The binder covers a patch of 7-cyano-7-deazaguanine synthase, from Bacillota, made of an alanine-rich helix face and a neighboring stretch of helices and loops that mixes acidic and hydrophobic side chains. The binder is a nanobody (VHH), numbered sequentially along its chain rather than by an antibody scheme. All structures here are models, and every statement about binding is a prediction drawn from the modeled interface, not a measurement.

Target sequence: MNPVLVLLSGGIDSAALVHYYRSKNTSVYGLHVQYGQPVAEREAQAAKAIAAHYGIDLRIAHIQPPLARKGEEYLCRNAIFVLIACANLSPGINRVALGIHSGTIYYDCSQGFMADMQRLLDGYFSGAVTVEAPFLRWSKLEVYQYCTSHGVPVDLTYSCERNNDEPCGQCPSCYDRRRLYEAGGFMSGKTN

Starting nanobody: QVQLQESGGGLVQPGGSLRLSCTASESIDIVINNGWYRQISGKERELVARIRVIAGRIDYSDSVKGRFTITRDNTKNTVYLQMNSLKRGDTAVYYCNAKIIRKLRIKDIWGQGTQVTVSS

A model of the two together, with the target as the first chain:
């Protein structure tokens, strides 16, 4: 398998994605993007810890000016990440991967988004660069169950959307992590 | 070389309290786990309490739940173990542990240990 560049956010999905490709004997490289998110420091620490755990190289890119937020979303974010990755690919790397899954209704987590991005990249690279989303048809729970079944280090990941010190417990991502822990036998913030 | 310095051990009566401190000799960029283990005489070293720093989750052994509290002060590079309602069975050498990332590698760092003795 040719090397793959994984968009490594520091969340559960991106840790699972690194494991997925490593389990298929694929060389994995990581890219973490700083885009002005409130939890930037925590996410970067998680991305570095995941990279160290798997023994992969990690590059950190910074967006200036920071991405604008619309409500709880950063519109165009996954497209921007893919384009930053593709514009700066090292020789020999022609695959870029995201850990998106079916747990949301957003366009940039959809089959349509993947098709649109591939068309755009084909215009620039004449088919030489591919974008991949192995978990696209998986639920949030299936991704988490993959992690627990394969020893993916979920405790090296950070999911809170709002607090850079410790999980806030009140954002949608903290709620999702707590539900996943309960389904998998862990308790957020306390030992089990 | 990162070193961990424990303090706060000693002799205490059953039902008493002690607070252990563990300070790292230098600032650490990324701490994965920070916590306390103990070795009861004649037994293997066992987990007492651990902060999984990145995810923000805390583990306690069943034998200390509700009696011991682990906290961490990032600005002082220090982890604390508040031990309340101590029992004779808590007598052990207590070791501080940090799992850290240094030069893109994961390393386990251990303190020298501090004796806690619970007796009347």
């Amino acid at each position: 398998m040719n090397p793959v560049l994984v968009l490594l956010s520091g969340g559960i999905d991106s840790a699972a994605l690194v494991h997925y490709y490593r389990s298929k004997n694929t060389s994995v490289y990581g890219l973490h993007v700083q885009y002005g998110q409130p939890v930037a420091e925590r996410e970067a620490q998680a991305a570095k810890a995941i990279a160290a755990h798997y023994g992969i190289d990690l590059r950190i890119a910074h967006i200036q000016p920071p991405l604008a937020r619309k409500g709880e979303e950063y519109l165009c974010r996954n497209a921007i990440f893919v384009l930053i990755a593709c514009a700066n690919l090292s020789p020999g790397i022609n695959r870029v991967a995201l850990g998106i899954h079916s747990g949301t209704i957003y366009y940039d987590c959809s089959q349509g988004f993947m098709a649109d991005m591939q068309r755009l990249l084909d215009g620039y690279f004449s088919g030489a660069v591919t974008v991949e989303a192995p978990f696209l048809r998986w639920s949030k729970l299936e991704v988490y169950q993959y992690c627990t079944s394969h020893g993916v280090p979920v405790d090296l990941t950070y999911s809170c959307e709002r607090n850079n010190d410790e999980p806030c417990g009140q954002c949608p991502s903290c709620y999702d992590r707590r539900r996943l822990y309960e389904a998998g036998g862990f308790m957020s913030g306390k030992t089990n | 070389q990162v070193q961990l310095q424990e303090s706060g051990g000693g002799l205490v009566q059953p039902g008493g309290s002690l607070r252990l401190s563990c300070t790292a000799s230098e600032s650490i960029d990324i701490v994965i786990n920070n916590g306390w283990y103990r070795q009861i005489s004649g037994k293997e070293r066992e987990l007492v309490a651990r902060i999984r720093v990145i995810a923000g989750r805390i583990d306690y052994s069943d034998s200390v739940k509700g009696r011991f509290t682990i906290t961490r002060d990032n600005t002082k590079n220090t982890v604390y173990l508040q031990m309340n309602s101590l029992k004779r069975g808590d007598t052990a050498v207590y070791y501080c542990n940090a799992k850290i990332i240094r030069k893109l590698r994961i390393k386990d760092i251990w303190g020298q240990g501090t004796q806690v003795t619970v007796s009347s």

At the start, the binder's Ile30 (CDR1), Ile101 and Ile106 (CDR3) lie along the target helix from Gln45 to His53, and its Ile32 touches target Leu156. In CDR2, Ile54 rests against target Ala46, Leu156 and Thr157, while Arg52, Ala55 and Arg57 surround target Asp155. Each variant mutates the working design, the best nanobody so far, and is compared with it.

Arg57Ser ranks far worse. This CDR2 arginine forms a salt bridge with target Asp155 and leans on target Tyr181 and Phe186; with serine, the model cannot place the binder reliably. Serine is probably too short to reach that aromatic surface.

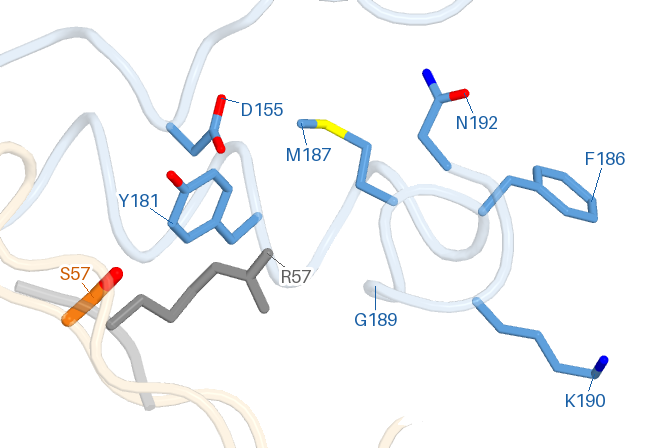
Arg57Ser near target Asp155, Tyr181 and Phe186, with the old side chain gray, the new one orange and target residues blue. These views use one predicted model apiece and draw its polar contacts as dashes; the text counts only contacts that most of the models share.

Ala55Leu comes out far behind in the prediction. The alanine sits against target Asp155, and their backbones share a hydrogen bond. Leucine yields no dependable pose, which suggests that so close an approach leaves little room for a side chain.

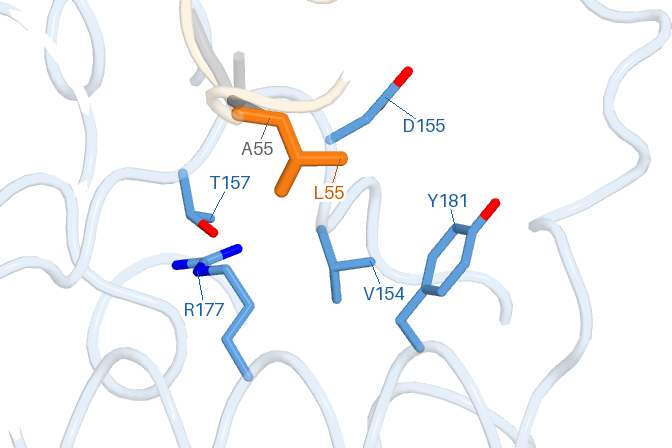
Ala55Leu with target Asp155, Thr157 and Arg177.

With Asp29Asn, predicted affinity falls sharply, and the binder's position is uncertain. This CDR1 aspartate only grazes target Gln45 and Lys48, so its contacts do not explain the drop, though losing a negative charge near the lysine may matter.

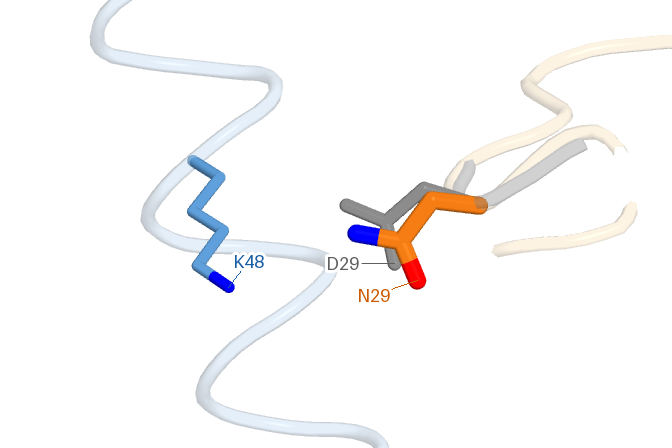
Asp29Asn beside target Lys48.

Ile58His is predicted to improve binding and becomes the working design. The CDR2 isoleucine has no lasting target contact, whereas histidine hydrogen-bonds to target Glu166, plausibly a better match for this acidic loop. The binder's Leu104 also settles against target Lys48.

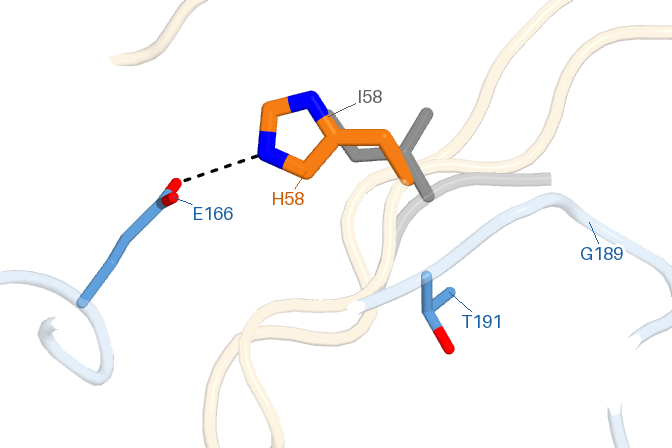
Ile58His with target Glu166, Gly189 and Thr191.

Ile54Phe + Arg105Tyr ranks much worse. Phenylalanine keeps target Ala46 and Leu156 but trades Thr157 and Tyr158 for Gln45 and Ala49. CDR3 position 105 loses its faint touch on target Ala52, and the binder's Ala55 backbone bond and Leu104 contact disappear. The ring may displace CDR2, but the two mutations cannot be separated.

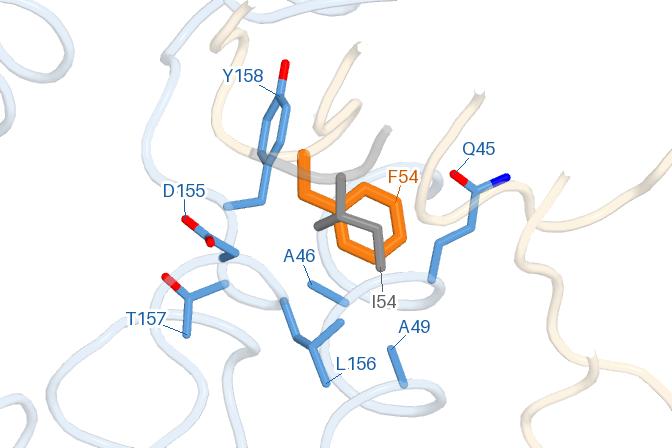
Ile54Phe among target Gln45, Ala46, Ala49, Leu156, Thr157 and Tyr158.

Ile30Val + Leu104Ser comes out ahead in the prediction, and both mutations are carried forward. Valine keeps the contacts with target Gln45 and Lys48, while serine in CDR3 leaves Lys48 and just brushes Ala52. The binder's Ile32 now reaches target Ala49. Smaller side chains may let the loops sit closer, though neither mutation can be credited alone.

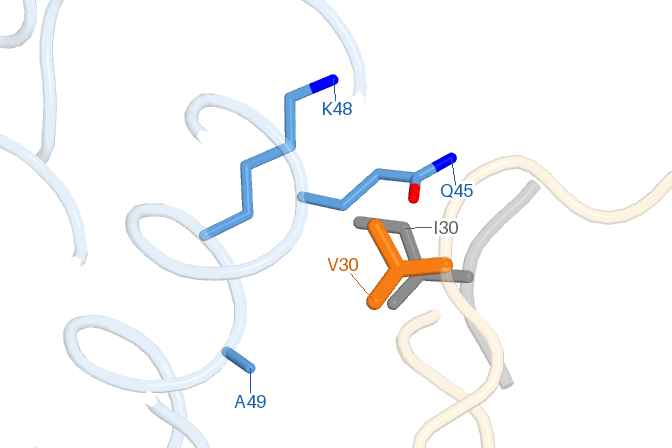
Ile30Val against target Gln45, Lys48 and Ala49.

Predicted affinity is far lower with Ile32Trp. Tryptophan retains the isoleucine's contacts with target Ala49 and Leu156 and adds His53. The contacts give no reason for the loss, but the large ring may fit poorly between CDR1 and the helix.

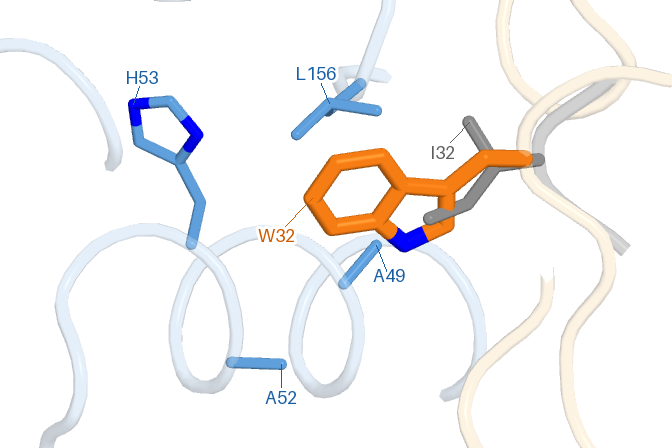
Ile32Trp with target Ala49, Ala52, His53 and Leu156.

Val30Asp ranks worse. Valine rests on target Gln45 and Lys48, but aspartate hardly meets them, and a salt bridge that the binder's Asp29 makes to Lys48 in the working design is lost. Despite the nearby lysine, position 30 seems to suit nonpolar packing better than a second acid.

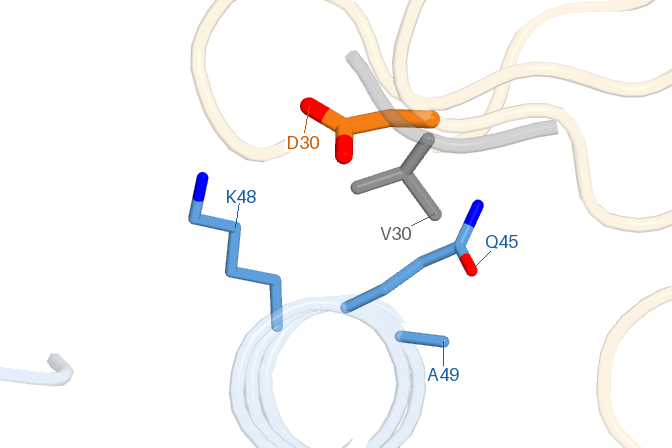
Val30Asp next to target Gln45 and Lys48.

Arg52Tyr + His58Tyr leaves predicted affinity about the same and is not kept. Tyr52 touches target Asp155 without the salt bridge. Tyr58 preserves the hydrogen bond to target Glu166 and reaches Gly189 and Lys190. The binder's Val53 and Ile54 gain backbone hydrogen bonds to target Arg42, and its Tyr60 meets target Asn192. These gains may offset the lost charge pair.

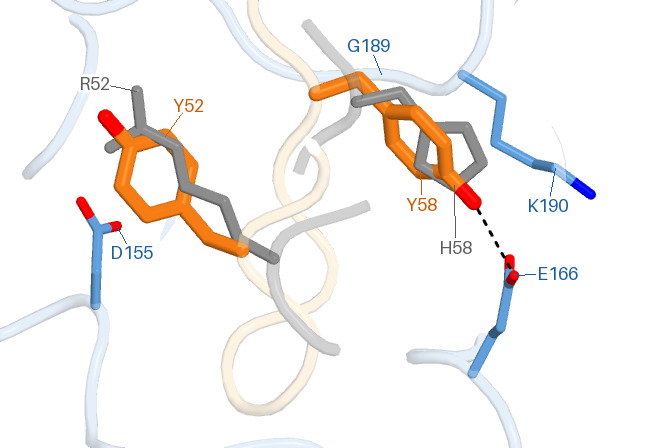
His58Tyr + Arg52Tyr with target Asp155, Glu166, Gly189 and Lys190.

Gly56Arg + Ser104Asn is predicted to impair binding. Where the CDR2 glycine skims target Glu166 and Pro167, arginine spreads across that loop, hydrogen-bonding to Tyr158 and the backbones of Arg162 and Asn164. Asn104 bonds to the backbone of target Ile56. However, the new arginine lies near the like-charged target Arg42 and the whole binder shifts, either of which could outweigh the added bonds.

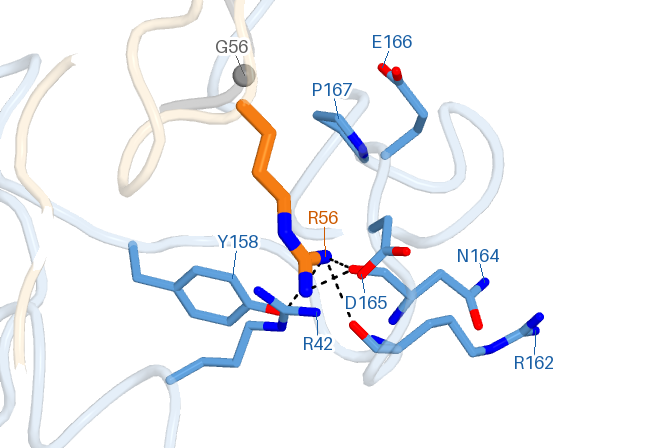
Gly56Arg among target Arg42, Tyr158, Arg162, Asn164, Glu166 and Pro167.

Arg57Leu comes out level in the prediction, so arginine stays. Leucine gives up the salt bridge to target Asp155 and lies against Phe186, while the binder's Arg52 picks up target Ser188. Charge thus appears dispensable at position 57 if the side chain, unlike serine, can offer hydrophobic contact.

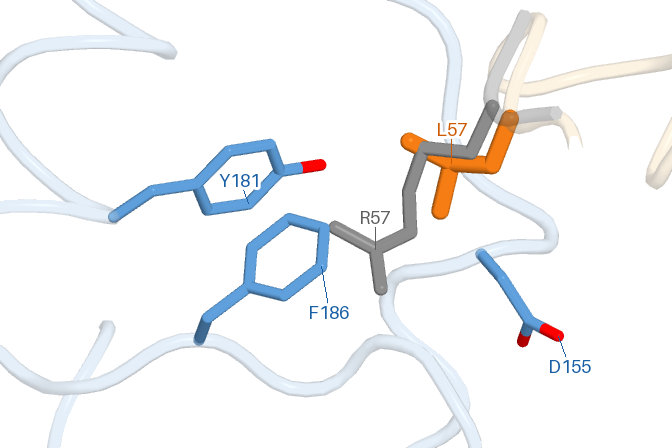
Arg57Leu with target Asp155, Tyr181 and Phe186.

Ile54Tyr + Ala55Leu ranks far worse. No trustworthy pose remains to show the former contacts with target Ala46, Asp155, Leu156 and Thr157. Ala55Leu has this effect alone in the starting design, so little can be concluded about tyrosine.

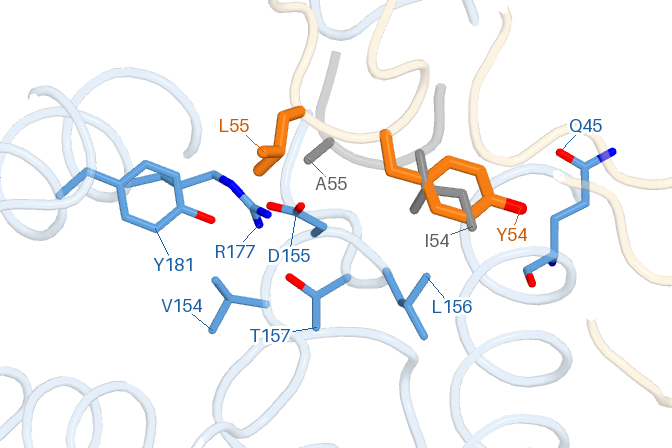
Ile54Tyr + Ala55Leu near target Asp155, Leu156 and Thr157.

Predicted affinity falls steeply with Ala55Thr. Threonine still touches target Asp155, but the backbone hydrogen bond is gone, as is the bond from the binder's His58 to target Glu166. The binder's Asp29 also ends up near target Glu41, a like charge. Even a small branched side chain seems enough to unseat CDR2.

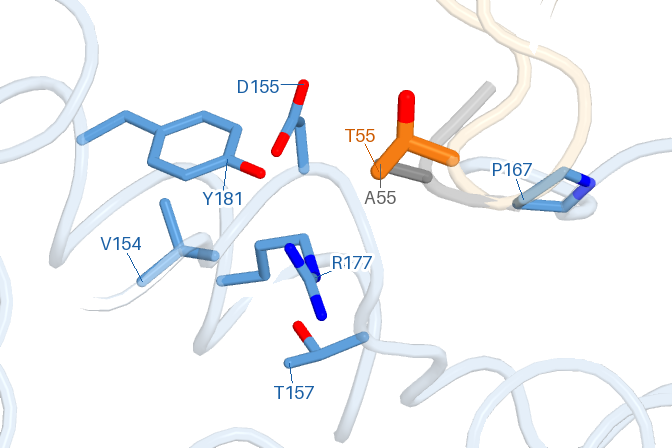
Ala55Thr with target Asp155, Thr157, Pro167 and Arg177.

Arg57Lys ranks about the same and is not adopted. Lysine keeps the salt bridge with target Asp155 and lays its chain against Asp155 and Tyr181, consistent with a position that accepts several longer side chains.

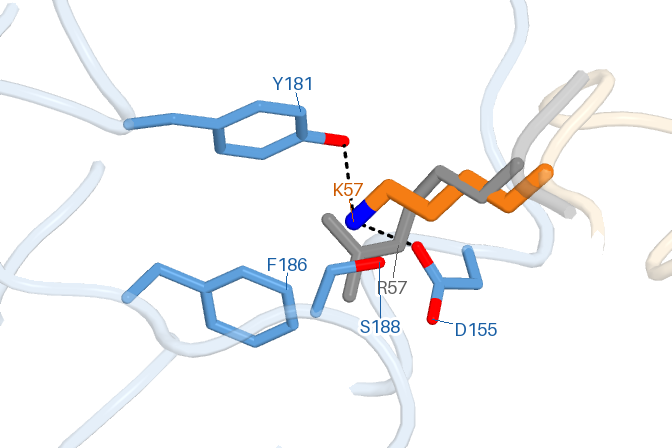
Arg57Lys near target Asp155, Tyr181 and Phe186.

Ile54Val comes out behind in the prediction. Valine touches target Ala46, Leu156 and Thr157 just as isoleucine does, so the contacts do not show why. With one carbon fewer, it probably fills the space less completely.

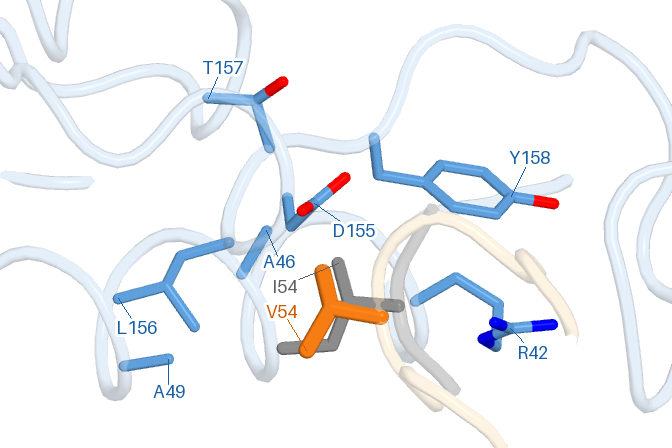
Ile54Val among target Ala46, Leu156, Thr157 and Tyr158.

With Ile101Val, predicted affinity rises, and the mutation joins the working design. Valine stays on target Ala49 and Ala52 but no longer touches Lys48. No new contact accounts for the gain; a shorter side chain may simply sit more easily on this flat helix face.

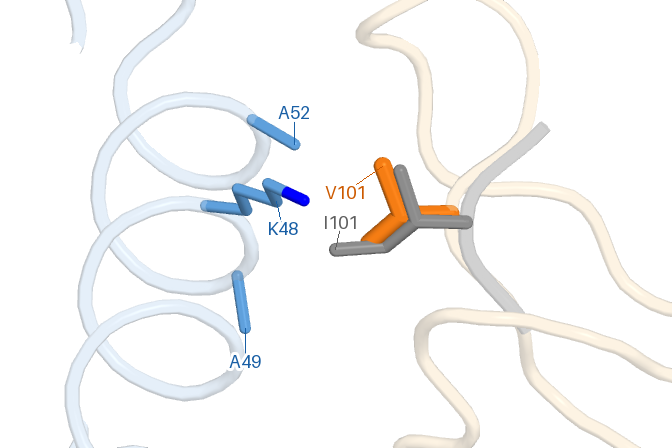
Ile101Val against target Lys48, Ala49 and Ala52.

Val53Leu + Ala55Met is predicted to impair binding severely. Position 53 exchanges a faint touch on target Asp165 and Pro167 for a backbone hydrogen bond to Arg42, which the binder's Ile54 also gains. However, Met55 loses the backbone bond to target Asp155, the binder's Arg52 leaves Asp155, and its Ile54 leaves target Tyr158. This fits crowding at position 55, although the leucine may contribute.

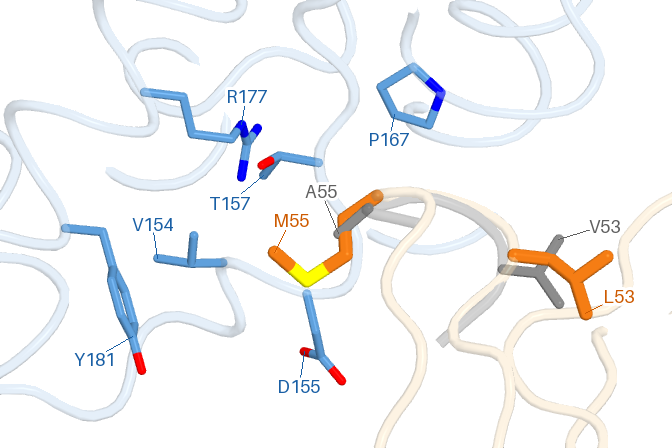
Ala55Met + Val53Leu near target Asp155, Thr157, Pro167 and Arg177.

Gly56Pro ranks worse. Proline sits more firmly than glycine on target Glu166 and Pro167, but the Ala55 backbone bond is lost, along with the binder's Arg52 packing against target Asp155 and its Ile54 contact with target Tyr158. The loop may depend on glycine's backbone freedom.

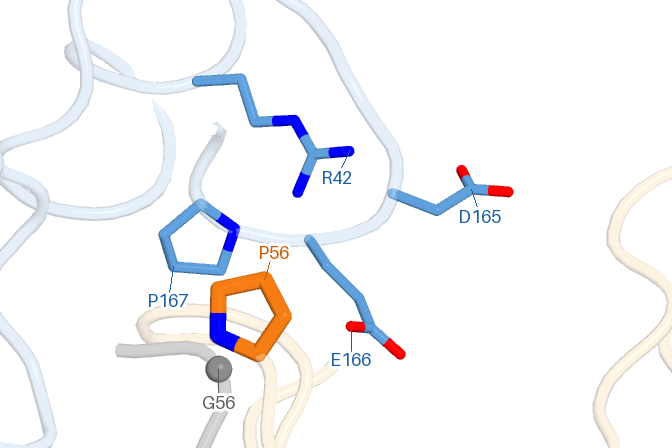
Gly56Pro with target Arg42, Asp165, Glu166 and Pro167.

The best design overall carries Ile30Val + Ile58His + Ile101Val + Leu104Ser. It ranks far better than the starting nanobody, and its interface is predicted with confidence.

Final nanobody: QVQLQESGGGLVQPGGSLRLSCTASESIDVVINNGWYRQISGKERELVARIRVIAGRHDYSDSVKGRFTITRDNTKNTVYLQMNSLKRGDTAVYYCNAKIVRKSRIKDIWGQGTQVTVSS

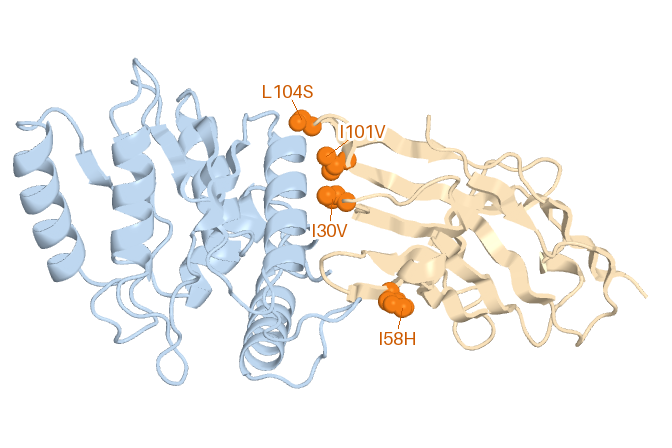
The whole final complex, with the target pale blue, the binder pale orange and the side chains that differ from the start as orange spheres.

Against this target, the predictions favor a CDR2 that hugs target Asp155. That means alanine at binder position 55, with its backbone hydrogen bond intact, glycine at 56, and isoleucine at 54 against target Ala46 and Leu156 through Tyr158. Position 57 accepts arginine, lysine or leucine, and position 58 favors a hydrogen-bonding partner for target Glu166, such as histidine. The binder's Arg52 pairs with Asp155, although tyrosines at 52 and 58 together do about as well.

Along the target helix from Gln45 to His53, the predictions favor compact aliphatic side chains: valine at binder positions 30 and 101 and isoleucine at 32, with the untested Ile106 covering target Ala52 and His53. The binder's Asp29 is best retained, and in the final model it pairs with target Lys48 and hydrogen-bonds through backbone to target Gln45. The predictions disfavor side chains larger than alanine at 55, proline at 56, serine at 57, aspartate at 30, tryptophan at 32, and valine or probably an aromatic ring at 54. Added contacts tend not to pay when they disturb the backbone pairing with target Asp155.